# Minibinder variants against a putative 3-methyladenine DNA glycosylase

The starting design was a 75-residue minibinder with three helices, modelled with its helices and both ends against a putative 3-methyladenine DNA glycosylase from Clostridium botulinum. All structures and binding effects here are computed estimates, presumably reasonable but never measured.

Target sequence: MRLTRDFYAKDARVLAKELLGKVLVREVDGIKLKGKIVETEAYIGAIDKASHAYGGRRTKRTEPLYGKPGIAYVYFIYGKYFCFNIISKTEGEAEGVLIRALEPLENINLISKLRFNKEFEELNNYQRKNITSGPSKLCMAFNINRDNNWEDLCESSSLYVEDVFYNDFEIIETVRVGIDYAEEARDFLWRYYIKDNAFVSVK

Starting binder: GEDEFDGLNYEELKELLLKFVANILKVAYSQEQDEFVKRDIKTLTKLRVKFKKAKTKDELLKIFHGFQFNIEQGM

Predicted starting complex, target first:
């Protein structure tokens, strides 16, 4: 069942945990790729030194952060990579959830071809572990790019989240990745992942 | 586990990584220059220097994997 606006219209930390076990659906050339969300991070705009919107920063790039809950924020980094975020809470307030890792579920060979240009069975162990176990990796594998920026996950036919009622897991709450510059915010326990899942990027 | 650079020696890997960083810098310079793109360019320029200074395959791999870890940071 597709998640609706009211599911996204909540605090990013709550949303980040509730997104675990949900299924990301991406339609590419009439084919639905599916992956279970297994790792997320919350970012709380104005108060969060790790956020693109810290201190009320509002630029052409960060404008989606201030949009409706359920909007995709997809940004391009280091001249090559994309990261996919889902906007939370309320229009005008910049907070959201970074999707950090997926467990591949459906059409895994197309996921594998998009990521590595190989069938899944042809991948070595490193490639299998790294197919969607990271924010930029999953964007490559699911063909999520700048064309998906601003996409409304409540209405889109090509990018959305489904509830499949998979809830039989423990959640680990821990520090976020790669934010050493963020002072006190680096110690906030705003990264969440499904305990013992093989596709979590960092444990 | 294997990595994506198995079968390359130090010289081959260094050439590959210098070409890699040159290509993504070229893309970054072609973008509209906002504060985030400017920060990206600074990071990539430092990465290029680290690759140039590296003396072993293990050093190159450590530098590259450290960079990969950092691109996993959030919004």
């Amino acid at each position: 069942m597709r998640l609706t606006r009211d599911f996204y219209a909540k605090d990013a930390r709550v949303l980040a945990k509730e997104l675990l076990g949900k299924v990301l659906v991406r339609e590419v050339d009439g084919i639905k790729l599916k992956g279970k969300i297994v790792e997320t991070e919350a970012y709380i705009g104005a108060i969060d030194k790790a956020s693109h919107a810290y201190g009320g920063r509002r630029t052409k790039r960060t404008e989606p952060l201030y949009g409706k809950p359920g909007i995709a924020y997809v940004y391009f980094i280091y001249g090559k990579y994309f990261c996919f975020n889902i906007i939370s809470k309320t229009e005008g307030e910049a907070e959201g959830v970074l999707i950090r890792a997926l467990e591949p579920l459906e059409n895994i060979n197309l996921i594998s071809k998009l990521r590595f240009n190989k069938e899944f069975e042809e991948l070595n162990n490193y490639q299998r572990k790294n197919i969607t176990s990271g924010p930029s990796k999953l964007c490559m594998a699911f063909n999520i790019n700048r064309d998906n920026n601003w996409e409304d996950l409540c209405e889109s036919s090509s990018l959305y989240v489904e509830d499949v009622f998979y809830n039989d897991f423990e959640i680990i709450e821990t520090v976020r990745v790669g934010i050493d510059y963020a002072e006190e915010a680096r110690d906030f326990l705003w990264r969440y992942y499904i305990k013992d899942n093989a596709f979590v990027s960092v444990k | 586990g294997e990595d994506e650079f198995d079968g390359l020696n130090y010289e081959e890997l260094k050439e590959l990584l210098l070409k890699f960083v040159a290509n993504i810098l070229k893309v970054a310079y072609s973008q509209e220059q906002d504060e985030f793109v400017k920060r990206d360019i600074k990071t990539l320029t430092k990465l290029r220097v680290k690759f140039k200074k590296a003396k072993t395959k293990d050093e190159l791999l450590k530098i590259f994997h450290g960079f990969q870890f950092n691109i996993e940071q959030g919004m």

The binder's C-terminal tail set M75 in a pocket formed by target Y43, L65, Y73, Y75, N85 and G96. Binder F20, I24, V27, D40, T43, L44, F67 and I71 gathered around the target segment from F76 to Y81, while the acidic N-terminus lay against target N124 and Y126. Below, residues belong to the binder unless marked as the target's.

Step 1. F36D+M75L reduced predicted binding relative to the parent, meaning the best design so far. In helix 2, aspartate traded the contacts of F36 with target H52, R57 and T62 for a hydrogen bond to target T59 and a salt bridge to target R61. Leucine stayed in the tail's pocket but lost contact with target Y75. This pair alone could not show which replacement was responsible, and neither was kept.

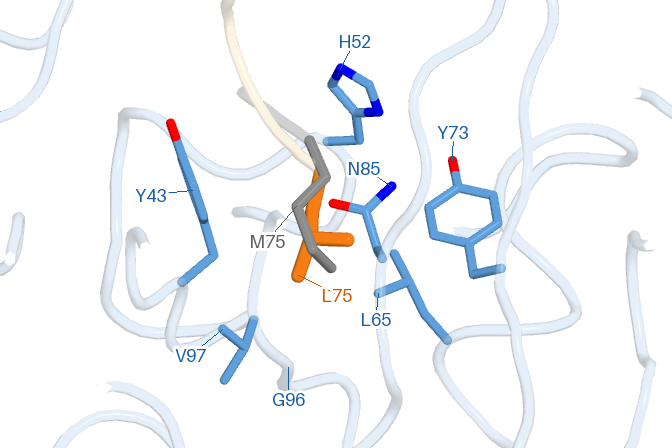
M75L among target Y43, H52, L65, Y73 and N85, with the old side chain gray, the new one orange and target residues blue. The close-ups each come from a single predicted structure, whose polar contacts are dashed; the discussion ignores those that don't recur across predictions.

Step 2. With F36D alone, predicted binding was essentially unchanged, and the parent stayed. Salt bridges to target R57 and R61 and a hydrogen bond to target T59 apparently compensated for the lost ring at this basic patch. That pointed to M75L as the likely cost in step 1, perhaps because branched leucine fitted the pocket less well than flexible methionine.

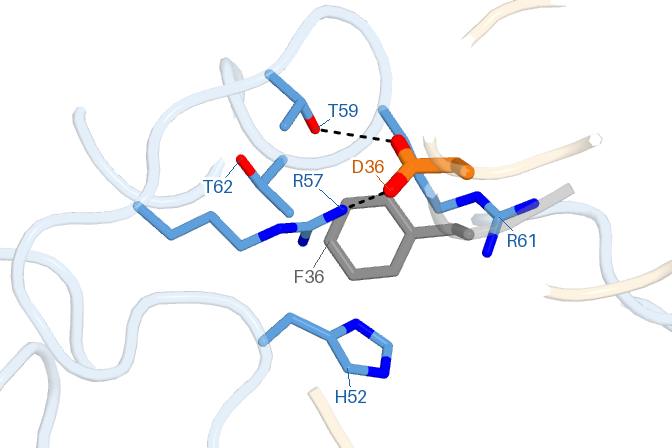
F36D beside target H52, R57, T59, R61 and T62.

Step 3. I24G gave higher predicted affinity and was carried forward. The isoleucine in helix 1 had pressed against target G79 and K80, whereas glycine only grazed target Y78 and G79. Removing the side chain may have let the helix settle more comfortably over this loop. Elsewhere, F20 reached target Y81, D6 formed a salt bridge with target K118, and the E4 backbone hydrogen-bonded to target Q127.

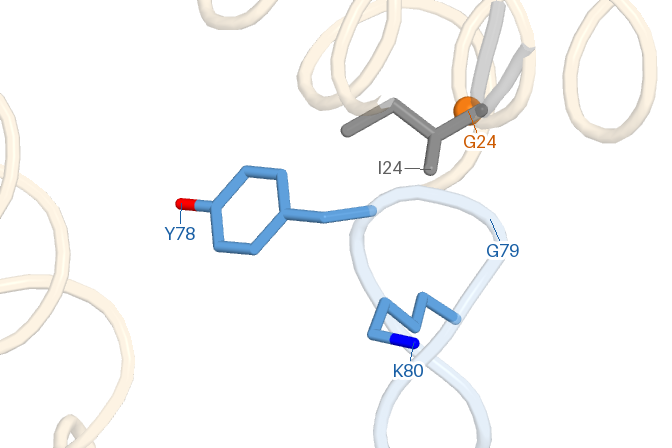
I24G next to target Y78, G79 and K80.

Step 4. Predicted affinity was far lower with E4N, which was dropped. The glutamate in the N-terminal loop had rested on target Y126, with its backbone bonded to target Q127. Asparagine merely lay against the latter, the binder shifted its pose, and D6 lost its salt bridge to target K118. The shorter, neutral side chain may have unsettled the way this parent docked.

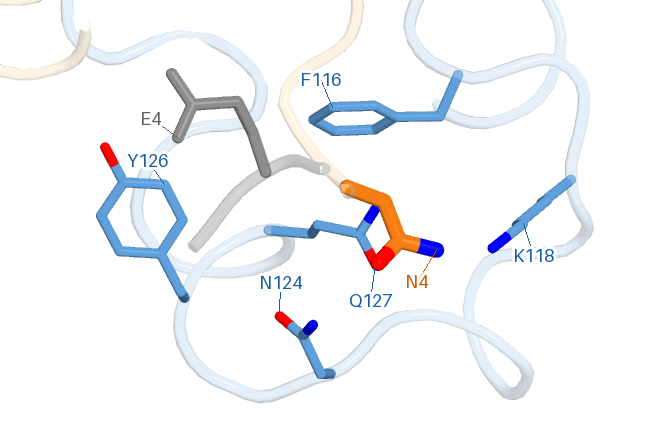
E4N with target F116, K118, N124, Y126 and Q127.

Step 5. F69D left predicted binding about the same and was not adopted. The phenylalanine in helix 3 had covered target V177 and V202, while aspartate made only glancing contact with them and with target R100 and K137. Either that hydrophobic contact mattered little, or new ones, such as R39 against target Y181, made up for it.

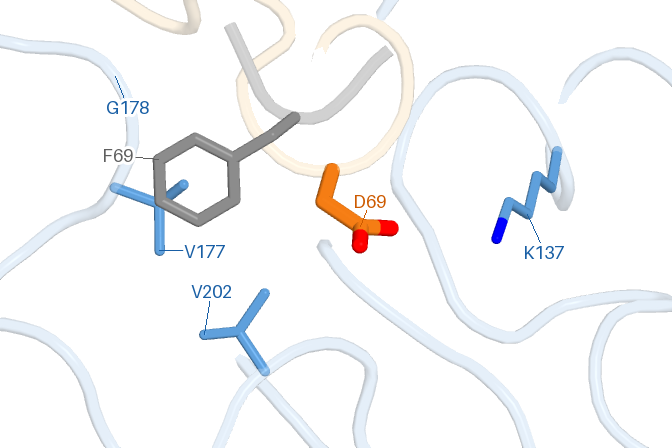
F69D near target K137, V177, G178 and V202.

Step 6. E4L+N70T greatly reduced predicted binding, so the parent was retained. Leucine lost the glutamate's hold on target Y126 and Q127 and found no stable partner. In helix 3, threonine settled against target Y78, which asparagine had only brushed. Step 4 made position 4 a plausible culprit, but the two effects were not separated.

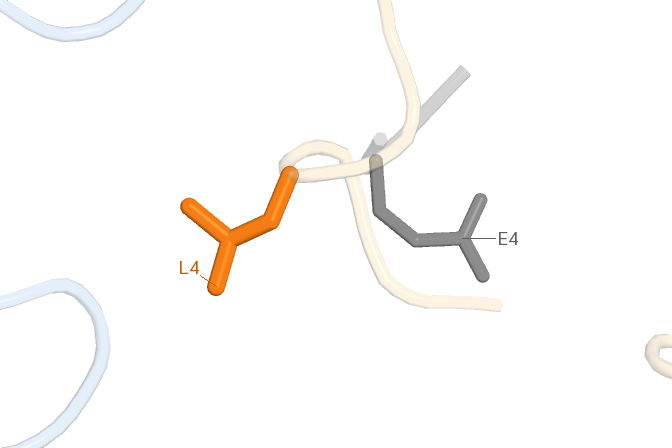
E4L, with the old binder laid onto the new pose and no target residue close enough to draw.

Step 7. D40Q made no appreciable difference to predicted affinity and was set aside. Like aspartate, glutamine in helix 2 lay against target I77 and Y78 and hydrogen-bonded to the backbone of that tyrosine. The site did not seem to need a negative charge.

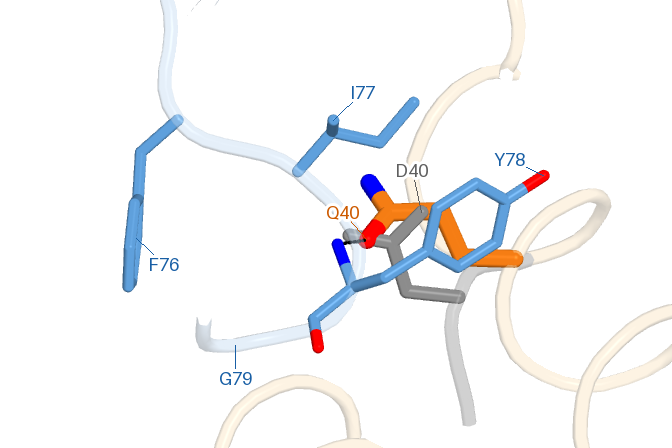
D40Q against target F76, I77, Y78 and G79.

Step 8. Predicted binding held level with M75F, and methionine stayed. The ring kept most pocket contacts and the backbone hydrogen bond to target H52, losing target Y73 but reaching target S51, I87 and E95. The pocket appeared to have room for an aromatic group, though any benefit may have been offset as E72 lost contacts with target R100 and P135.

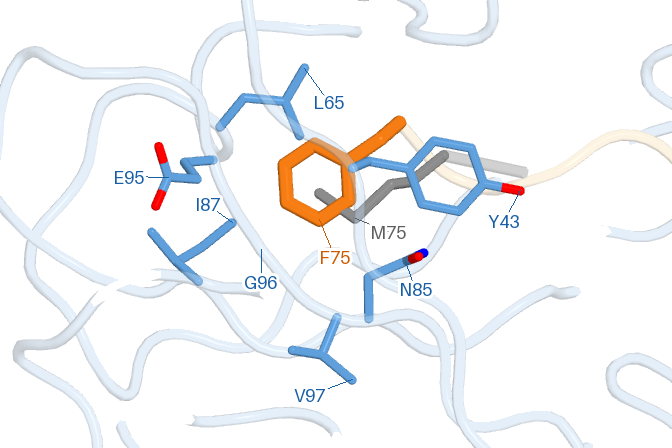
M75F among target Y43, L65, N85, I87 and E95.

Step 9. E4N+Q73S lowered predicted affinity and was discarded. Asparagine again left target Y126 and lost the backbone bond to target Q127. In the tail, serine exchanged contacts with target Y75 and G178 for a hydrogen bond to target Y43 and contact with target L98. The loss was smaller than for E4N alone on the same parent, so serine may have compensated in part.

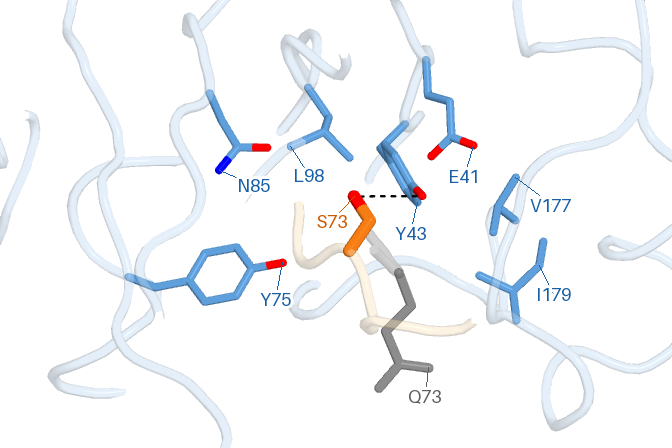
Q73S with target Y43, Y75, N85 and L98.

Step 10. E72P improved predicted binding, and this variant became the parent. The glutamate had lain against target G134 and P135, its backbone bonded to target R100. Proline sat against target L98 and P135, and the neighbouring Q73 backbone gained a hydrogen bond to target Y181. A compact, uncharged residue probably suited this partly nonpolar spot better than a long acidic one.

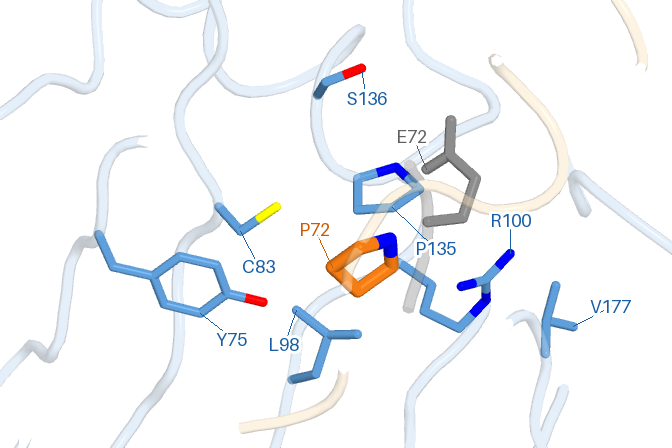
E72P beside target C83, L98, R100, P135 and S136.

Step 11. On the new parent, D40Q left predicted binding unchanged and was not kept. Glutamine preserved the contacts with target I77 and Y78, including the hydrogen bond. The N-terminus rearranged, with E2 moving from target N124 to target Y126, to no evident net effect.

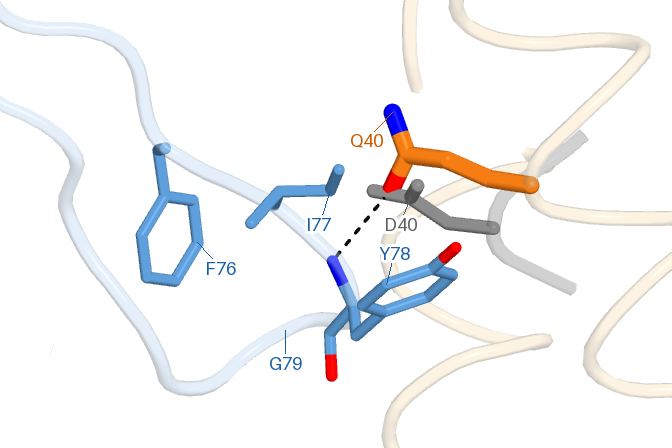
D40Q alongside target F76, I77, Y78 and G79.

Step 12. Q73D+G74V gave much lower predicted affinity and was rejected. Q73 had hydrogen-bonded to target H52 and Y181 through its backbone and to target Y78 through its side chain. Aspartate instead lay among target Y43, Y75 and L98, bonding to target Y75. Valine kept the glycine's backbone bond and added contacts with target H52 and I77, while F69 and P72 lost hydrophobic contacts. A partly buried charge, or added bulk in place of flexible glycine, could have distorted the tail, but neither replacement was tested alone.

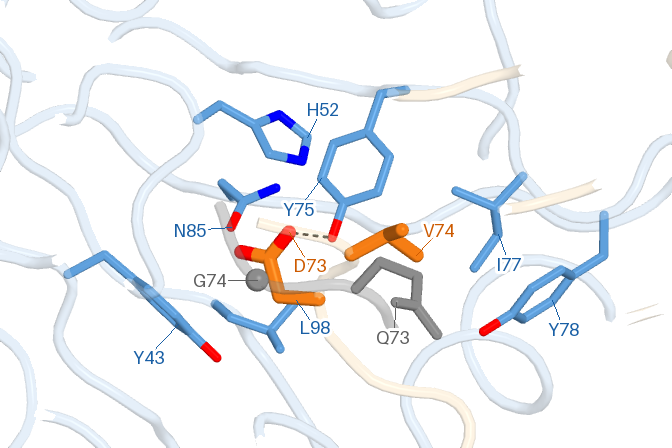
Q73D+G74V among target Y43, H52, Y75, I77, Y78 and L98.

Step 13. Predicted affinity hardly moved with G1M, and the parent stood. Neither glycine nor methionine made lasting contact from the tip of the chain, so the added hydrophobic group presumably had nothing to engage.

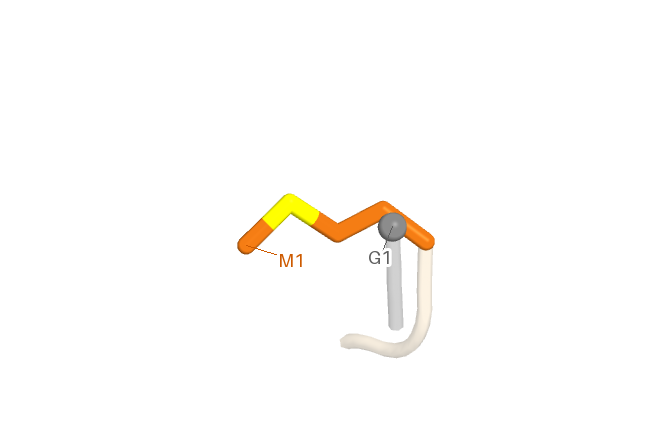
G1M, with no target residue near enough to be shown.

Step 14. D40Q+F69D raised predicted affinity, and both replacements were carried forward. Glutamine held the same contacts with target I77 and Y78, while D69 touched target V202 but no longer target V177. Elsewhere, F20 reached target Y78 and N23 bonded to the backbone of target G79. D40Q alone had been neutral on this parent, and F69D on an earlier one, so the benefit of F69D seemed to depend on Q40, P72 or both. The local contacts did not explain the gain.

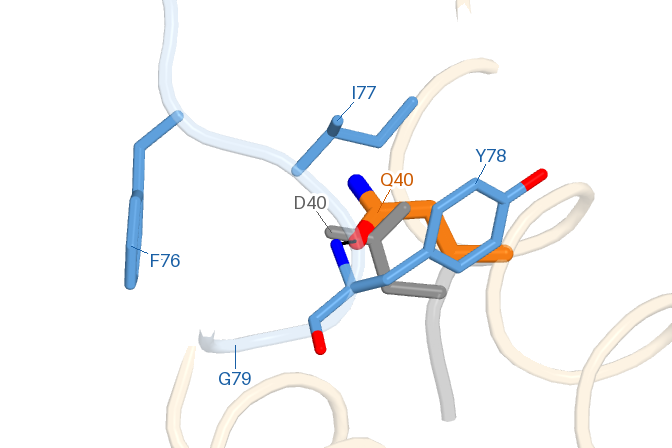
D40Q with target F76, I77, Y78 and G79.

Step 15. After F20Q, predicted binding was much the same, and phenylalanine was retained. The ring in helix 1 had touched target Y78, K80 and Y81, of which glutamine kept only the lysine. The aromatic contacts from this position therefore seemed dispensable.

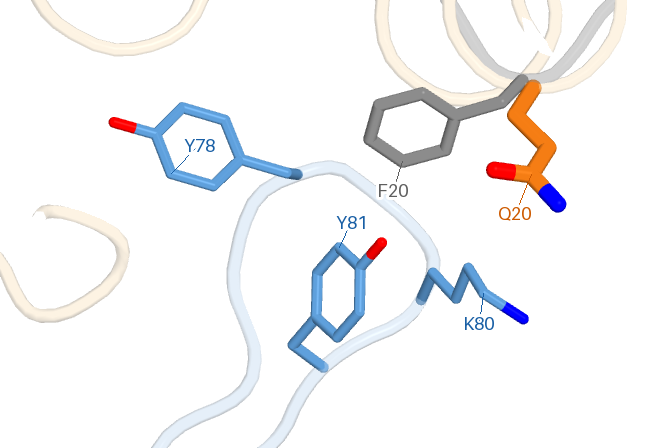
F20Q facing target Y78, K80 and Y81.

Step 16. E4N+P72G left predicted affinity about level and was not adopted. Asparagine lost target Y126 but stayed against target F116 and hydrogen-bonded to its backbone. Glycine only skimmed target C83, L98 and P135, where proline had nestled. This suggested that the gain in step 10 owed more to removing glutamate than to the proline ring, although the accompanying replacement clouded the comparison.

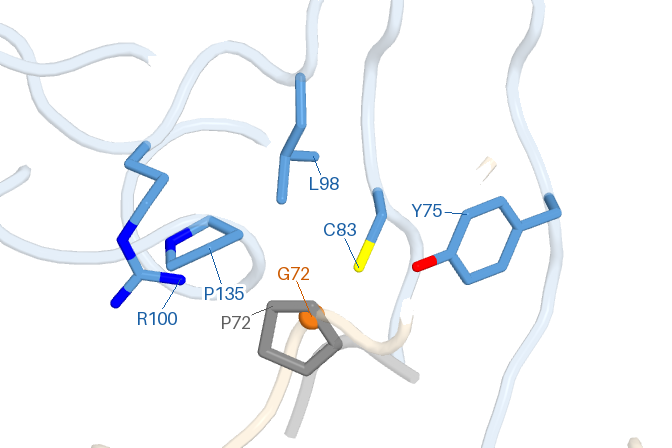
P72G near target Y75, C83, L98, R100 and P135.

Step 17. M75H produced no clear change in predicted binding, so the parent stayed. Histidine occupied the pocket against target Y43, L65, Y73 and G96 and hydrogen-bonded to target N85, with its backbone bonded to target A50 and H52. The side-chain bond may have offset the cost of burying a more polar group.

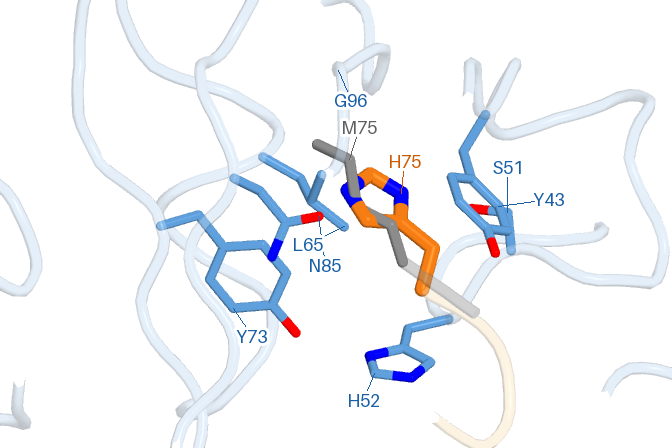
M75H among target Y43, H52, L65, Y73 and N85.

Step 18. Predicted affinity was slightly lower with M75Y, which was not kept. Tyrosine retained most of methionine's contacts, reached target I87 and hydrogen-bonded to the backbone of target E95 and G96. Since phenylalanine had been tolerated on an earlier parent, burying the extra hydroxyl may have cost a little more than its bonds returned. The contacts gave no firm explanation.

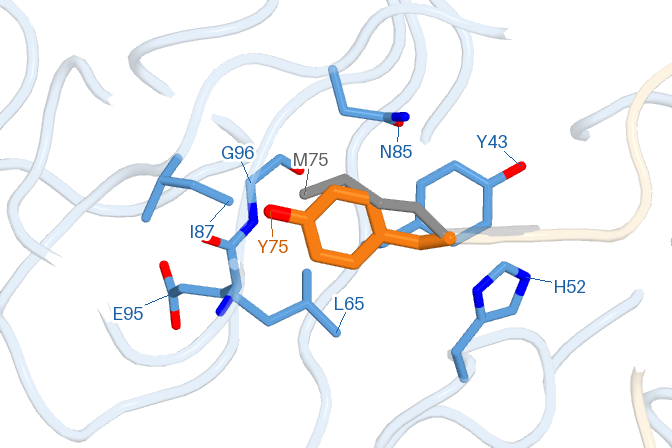
M75Y surrounded by target Y43, L65, N85, I87, E95 and G96.

Step 19. E4N alone left predicted binding essentially unchanged, and the parent was retained. Asparagine gave up target Y126 but bonded to the backbone of target F116, while D3 gained a salt bridge to target K80. This alternative seating may explain why a replacement so costly in step 4 was tolerated here. The result also supported reading P72G in step 16 as roughly neutral.

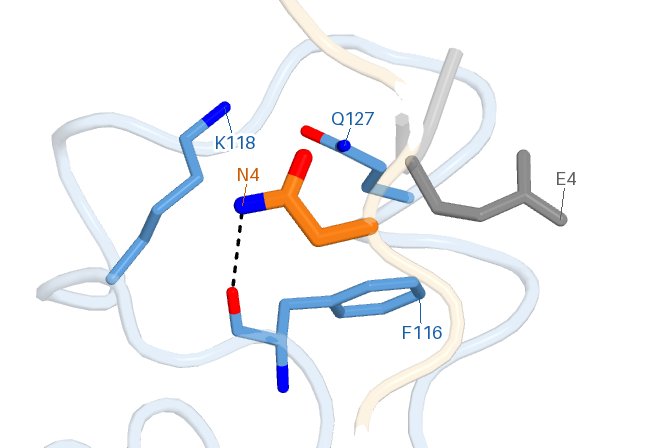
E4N near target F116, K118 and Q127, with the old binder laid onto the new pose.

The best design of the series was that of step 14, carrying I24G+D40Q+F69D+E72P. Its predicted affinity was far higher than that of the start, and its interface was modelled with confidence.

Final binder: GEDEFDGLNYEELKELLLKFVANGLKVAYSQEQDEFVKRQIKTLTKLRVKFKKAKTKDELLKIFHGFQDNIPQGM

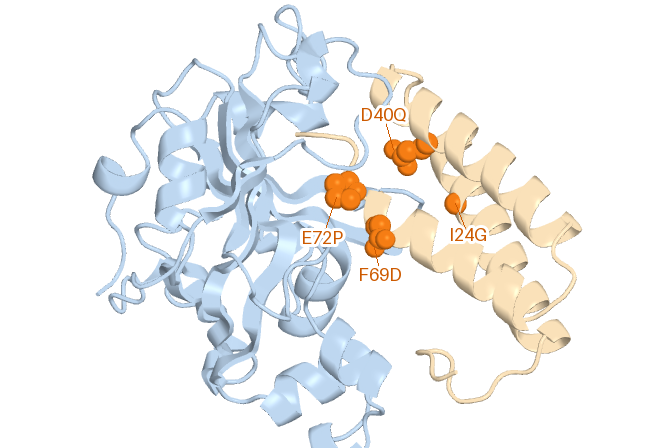
The whole final complex, with the target pale blue, the binder pale orange and side chains that differ from the start as orange spheres.

Overall, the predictions favored a binder that seated its tail in the pocket lined by target Y43, L65, Y73 and N85. Methionine, phenylalanine or histidine served at position 75, whereas tyrosine was slightly disfavored and leucine probably more so. Position 72 did best when compact and uncharged, with proline ahead of glutamate and glycine apparently adequate. Q73 and G74 tied the tail down through hydrogen bonds, and the predictions argued strongly against replacing them together with aspartate and valine.

Around target Y78, the modelled interface rested on Q40, T43, L44, F67 and I71, with glycine preferred to bulky isoleucine at position 24. Aspartate at position 69 was favored in the company of Q40 and P72, and positions 20 and 36 accepted polar side chains in place of their rings. Near target Y126, glutamate was the safest choice at position 4, because variants lacking it had lower predicted affinity on an early parent, even though the final one tolerated asparagine.